# Designing a minibinder for an archaeal exosome protein

The target, an exosome protein from Archaea: MDVKKIGSVFTSAEIELIVHATESLDKLIDALGSTLGVRSSILTREVLTGHHGNEIILLKGGVVGDDARNLADRLMGSLSSEDILRIYRDFDLYTDNRSSFYIRISKQEMVKGRIRLSQSDAVRIRLRLAKRMHKASLEALRSALVG

The starting design, a 68-residue minibinder: SLRERVVAIFRRYAGDPEFRRLVYQHLPDLNVMFSEEPGEEGASVFVRLNSDEETARAARVAEAAGYS

Predicted complex (target, then binder):
Amino acid sequence: MDVKKIGSVFTSAEIELIVHATESLDKLIDALGSTLGVRSSILTREVLTGHHGNEIILLKGGVVGDDARNLADRLMGSLSSEDILRIYRDFDLYTDNRSSFYIRISKQEMVKGRIRLSQSDAVRIRLRLAKRMHKASLEALRSALVG
Amino acid sequence: SLRERVVAIFRRYAGDPEFRRLVYQHLPDLNVMFSEEPGEEGASVFVRLNSDEETARAARVAEAAGYS
């Protein structure tokens, strides 16, 4: 299984991110479209009160079928070789060992047109496989990252 | 262990909108994602506690808000 074709194993995808008051909502929405193919029409927003009493926006959306495969293909195809290798080496940190694969990417790099892993202030992405996945299937997925 | 208790809290209250807001508001960098689809999946939340510090912080936030 080629990294560029990895999306065929996923049936749905969910994304979410927190938009801070100092960030441009429009730039983040545009970047989601240009980098991951996420259309603004599938995004919803919820206004929350942040820790310091300021307003933040929870931006989220979900896609299924071909749209999910396209998102997964664009995500995995855009990650750098370094980030792909990081996912491979630490694979257990990116899966619940059931049907979900979780990736966090940098908001700031995404606005610049780049897809990079990030530990903080990230776009959170859940990719779901068919309802139940055998451990052998997870290992096959992991091996495909470096294939 | 404390890690197991925190994970249990997150799973127990994953469907509670107030709990979700608490997590987004006070633990914004925690490795967590709530499912929007109800169903028979093993968990309605993905949560990964990467350190004892993260675990303790999550426990304190949940406890202060009355979740156990």

The site lies mostly on the target's strands. It offers hydrophobic I18, L48 and L58, acidic E14 and E16, aromatic Y102, and basic R104, R124, R126 and R128, with L93 on a nearby helix. All structures and binding effects here are computed and would need experimental confirmation.

Every swap changes the binder and is compared with the current lead, initially the starting design.

## The central loop and the strands

Round 1 is D29Y/A43G. Binder D29 hydrogen-bonds to the target's R104 and D121 and rests against S120; A43 has no steady contact. Does binding improve?

Prediction: No, it declines sharply, and the variant cannot be placed reliably. Tyrosine may crowd the loop, or glycine may loosen the fold; this pair cannot tell us which.

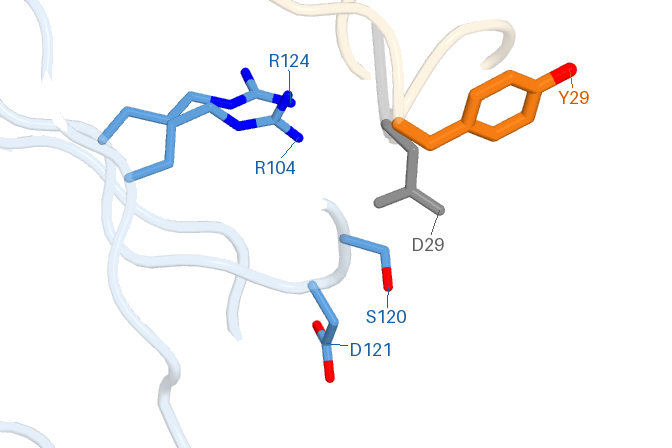
D29Y, overlaid on the earlier pose near target R104, S120, D121 and R124, with the old side chain gray, the new orange and target residues blue. Only one of the repeated predictions is pictured each time, with dashes for its possible hydrogen bonds; the description keeps to bonds found in a majority of the models.

Round 2 is S35D/F46Y. On the first strand, S35 hydrogen-bonds to target R126 and R128; on the second, F46 lies against target D96 and Y102. Does the pair weaken the interaction?

Prediction: No, it tightens greatly, and both swaps are kept. D35 forms salt bridges with both arginines, while Y46 stays against Y102 and hydrogen-bonds to L93's backbone. Either could explain the gain, which comes despite lost hydrogen bonds from binder Q25 and H26.

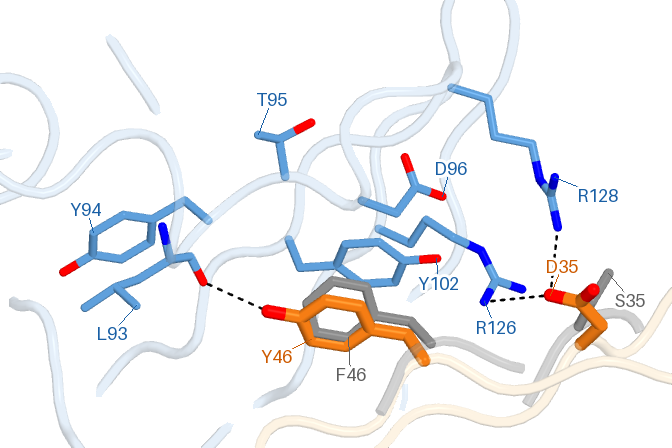
S35D and F46Y with target L93, D96, Y102, R126 and R128.

## Helix 2 and the loops

Round 3 is Y24F. In helix 2, Y24 hydrogen-bonds to target E16 and nestles against I18, L48 and L58. Does the swap compromise binding?

Prediction: Yes, severely, leaving no dependable pose. Phenylalanine lacks only the hydroxyl, so the bond to E16 probably matters.

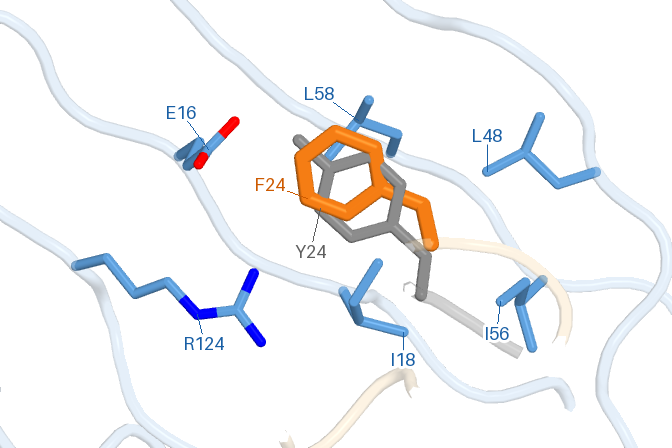
Y24F among target E16, I18, L48 and L58.

Round 4 is L30A, at a loop leucine that only grazes target R104 and R124. Does this variant bind more tightly?

Prediction: No, binding is far weaker and the placement uncertain. Such faint contacts don't explain the loss; leucine may support the binder's own loop.

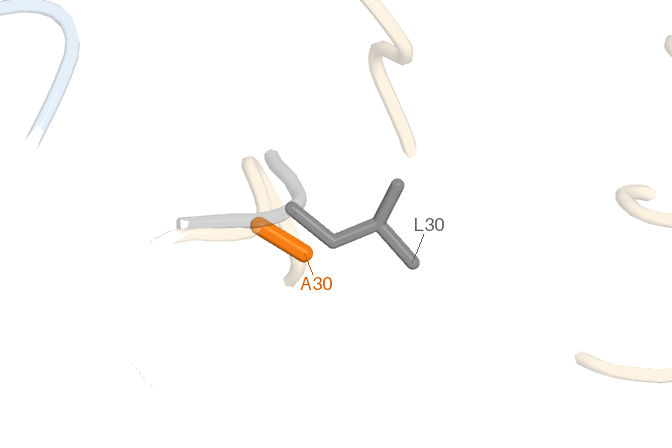
L30A, with no target residue close enough to draw.

Round 5 is R48Q. The binder's loop residue R48 currently hydrogen-bonds to the backbone of target D92. Is binding improved?

Prediction: Yes, and Q48 carries forward. It merely brushes L93, but Q25 and H26 regain their hydrogen bonds, to target T49 and H51. Binder F34 gains a backbone bond to R126, while D35 loses its bridge there. Shedding a positive charge may help against this arginine-rich face.

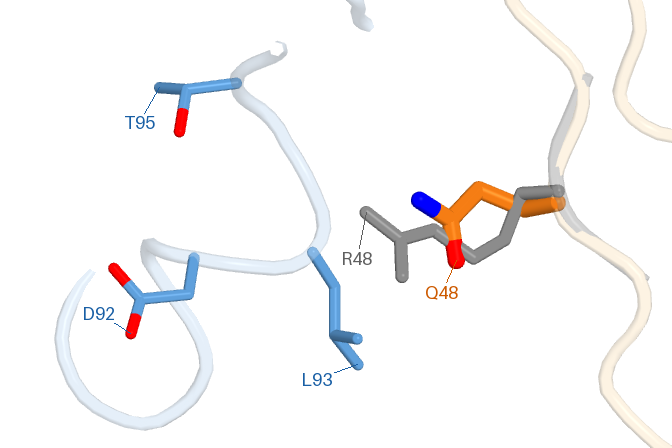
R48Q beside target D92, L93 and T95.

Round 6 is E41K, reversing a loop charge that has no regular partner on the target. Is the interaction weakened?

Prediction: No, it is essentially unaffected, and the current lead stands. K41 sits near the like-charged target R98, but a mobile loop can perhaps absorb the repulsion.

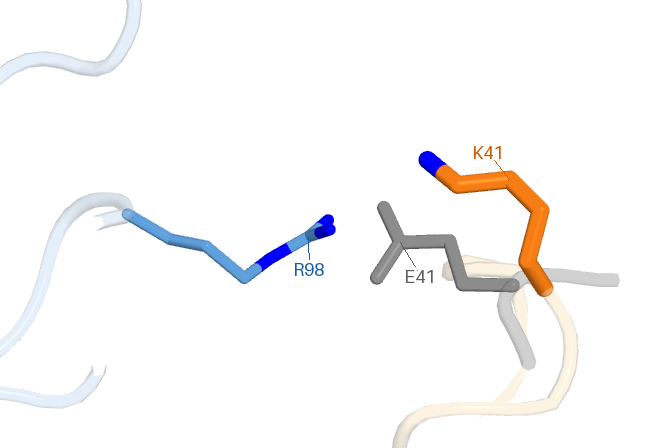
E41K near target R98.

Round 7 is N50A/Y67F. Neither residue touches the target consistently. Is binding compromised?

Prediction: No, it improves, and both swaps stay. The new residues also make no lasting contact, although D35 recovers its salt bridge with target R126. The benefit is presumably indirect and cannot be assigned to either swap.

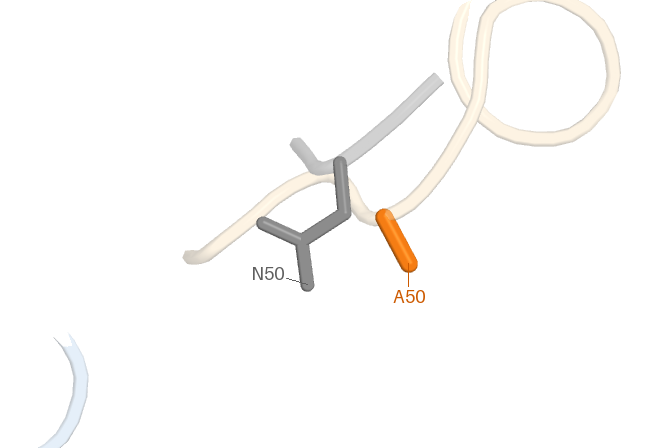
N50A, with no target residue within drawing range.

Round 8 is L30D. In the current lead, L30's backbone hydrogen-bonds to target R124. Does aspartate give tighter binding?

Prediction: No, binding is much weaker. The backbone bond survives, but neighboring contacts rearrange and binder N31 loses its hydrogen bond to R104. With alanine also costly, the loop probably depends on leucine's hydrophobic bulk.

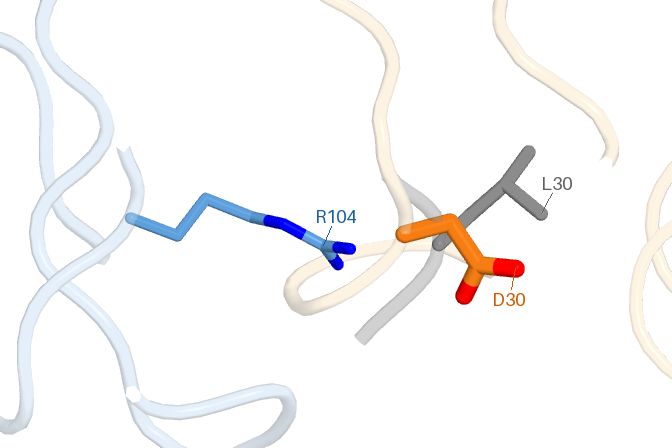
L30D near target R104.

## Strand 1 and its neighbors

Round 9 is D35E/Y46L. D35 pairs with target R126 and R128, while Y46 bonds to L93's backbone and leans on Y102. Does binding get better?

Prediction: No, it falls steeply, and no trustworthy pose emerges. Glutamate keeps the charge but may overreach; leucine gives up both ring and hydroxyl. Either could be responsible.

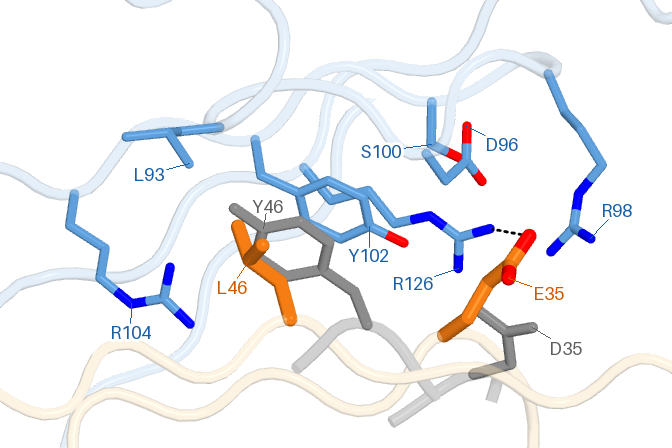
D35E and Y46L with target L93, Y102, R104 and R126.

Round 10 is V32Y, at a strand valine whose backbone hydrogen-bonds to target R124. Does it weaken the interaction?

Prediction: No, little changes, and V32 stays. Tyrosine keeps that bond, adds another and lies against R124. Extra contacts evidently need not bring a computed gain.

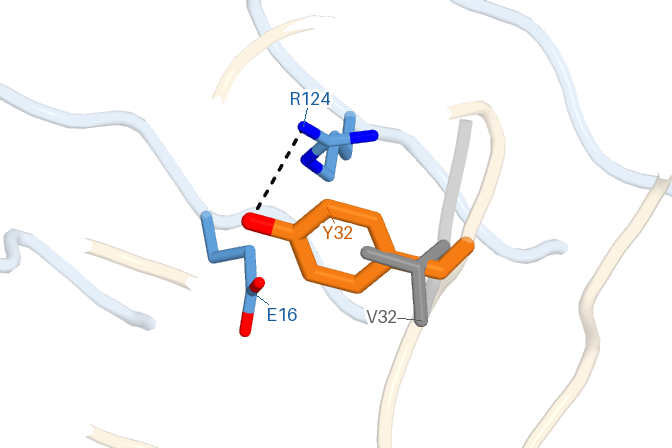
V32Y beside target E16 and R124.

Round 11 is Y24A/F34L. Y24 spans target E16 and the hydrophobic patch; F34's backbone bonds to R126. Does the pair compromise binding?

Prediction: Yes, heavily, and the binder's position becomes unclear. Given round 3, losing Y24's hydroxyl and ring could suffice, so F34L cannot be judged separately.

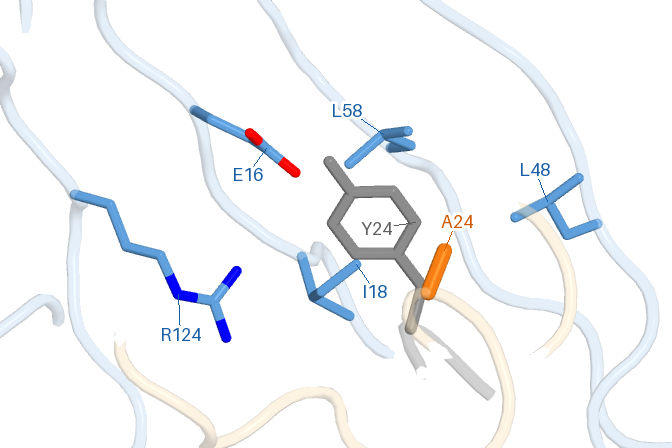
Y24A among target E16, I18, L48 and L58.

Round 12 is M33E/E40F. Strand residue M33 is cradled by target residues including E14, E16, Y102, R124 and R126; loop residue E40 has no steady partner. Is binding tighter?

Prediction: No, it is far weaker, with no convincing pose. Burying a negative charge beside E14 and E16 is a plausible cause, though E40F may contribute.

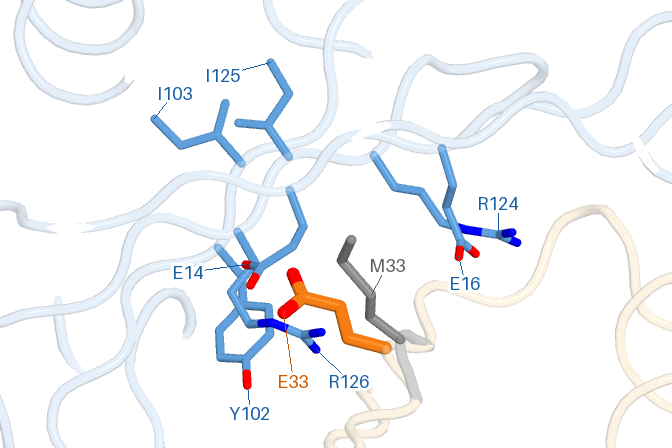
M33E, overlaid on the earlier pose, among target E14, E16, Y102, R124 and R126.

Round 13 is E36D, shortening a loop residue that forms a salt bridge with target K60. Does binding improve?

Prediction: Yes, and D36 joins the current lead. The bridge to K60 disappears, while neighboring D35 now packs against R126. The shorter side chain may let the strand's end settle more closely.

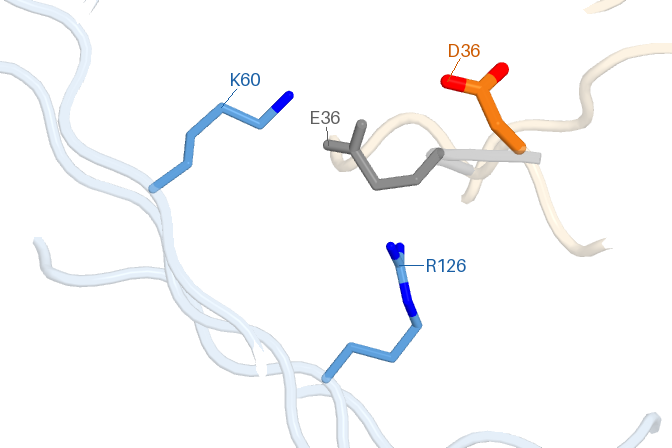
E36D with target K60 and R126.

## From the central loop into the strand

Round 14 is P28Q/D29S. P28's backbone bonds to target R124, and D29 engages R104, S120 and D121. Is the interaction weakened?

Prediction: Yes, greatly. Q28 bonds to target H20 instead, and S29 holds no steady contact. Losing proline's rigidity, aspartate's contacts or both may unsettle the loop.

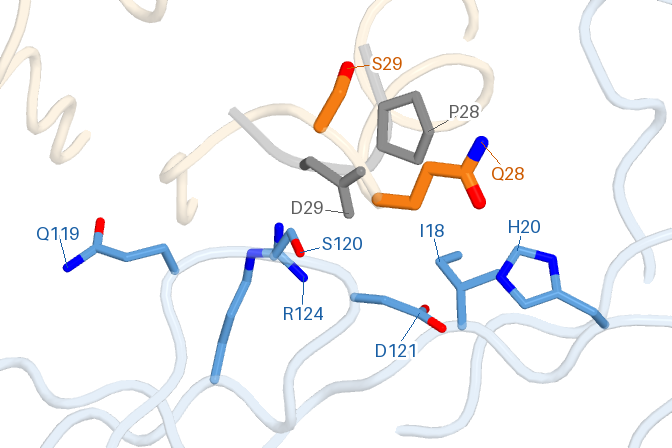
P28Q and D29S near target H20, S120, D121 and R124.

Round 15 is D29Y alone, replacing the same contacts with target R104, S120 and D121. Does it compromise binding?

Prediction: Yes, clearly. Y29 keeps the backbone bond to R104 and lies against S120 and D121, but the hydrogen bond to D121 goes, as does binder V32's to R124. Compact aspartate seems to fit this loop better.

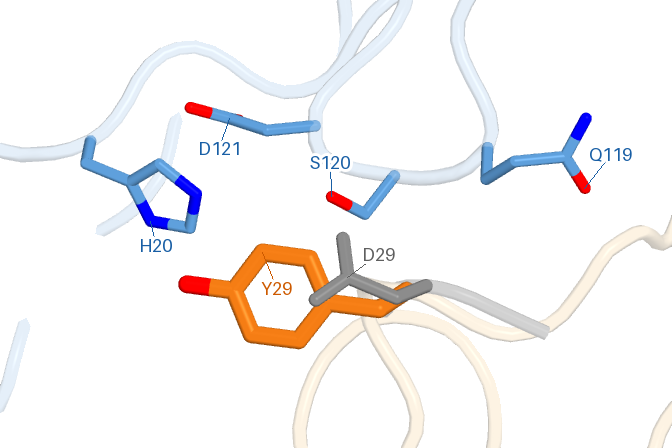
D29Y near target H20, Q119, S120 and D121.

Round 16 is V32Q, again where the backbone bonds to target R124. Does this variant bind more tightly?

Prediction: No, binding is much weaker. That bond persists, but the binder shifts, losing M33's contact with I125 and F34's backbone bond to R126. Valine and the tolerated tyrosine both favor strands more than glutamine does, which may explain the difference.

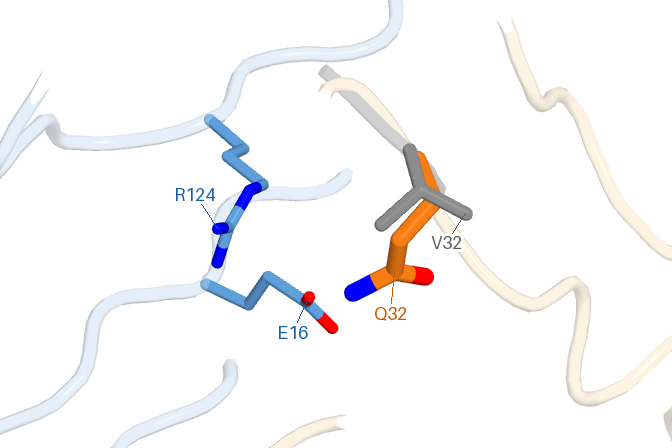
V32Q beside target E16 and R124.

## The whole interface

The best design, from round 13, carries S35D/E36D/F46Y/R48Q/N50A/Y67F. It has a confidently modelled interface and is predicted to bind far better than the start.

Its sequence: SLRERVVAIFRRYAGDPEFRRLVYQHLPDLNVMFDDEPGEEGASVYVQLASDEETARAARVAEAAGFS

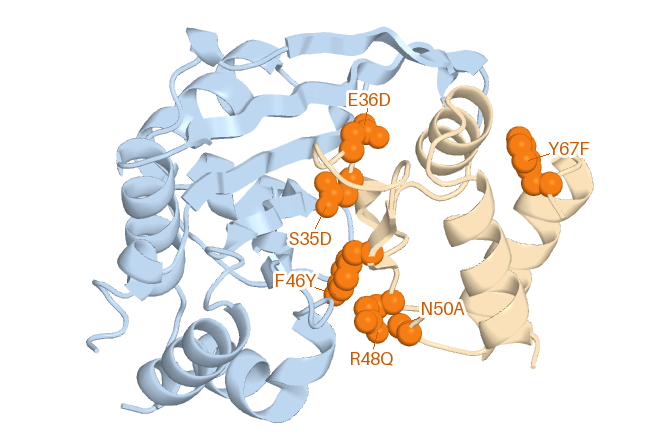
The final complex, target pale blue and binder pale orange, with side chains changed from the start as orange spheres.

What does this target want? The predictions favor a binder with tyrosine at 24, its hydroxyl on target E16 and its ring on the hydrophobic patch. They favor aspartate at 29, leucine at 30, and valine or tyrosine at 32, in a stretch whose backbone bonds to target R104, R124 and R126.

They also favor uncharged M33 beside the target's glutamates, D35 facing R126 and R128, and Y46 reaching L93 and Y102, although these positions were only changed in pairs. Shorter aspartate is preferred at 36, and neutral glutamine at 48.

They argue against removing Y24's hydroxyl, putting a bulky ring at 29, making 30 small or acidic, or placing glutamine at 32.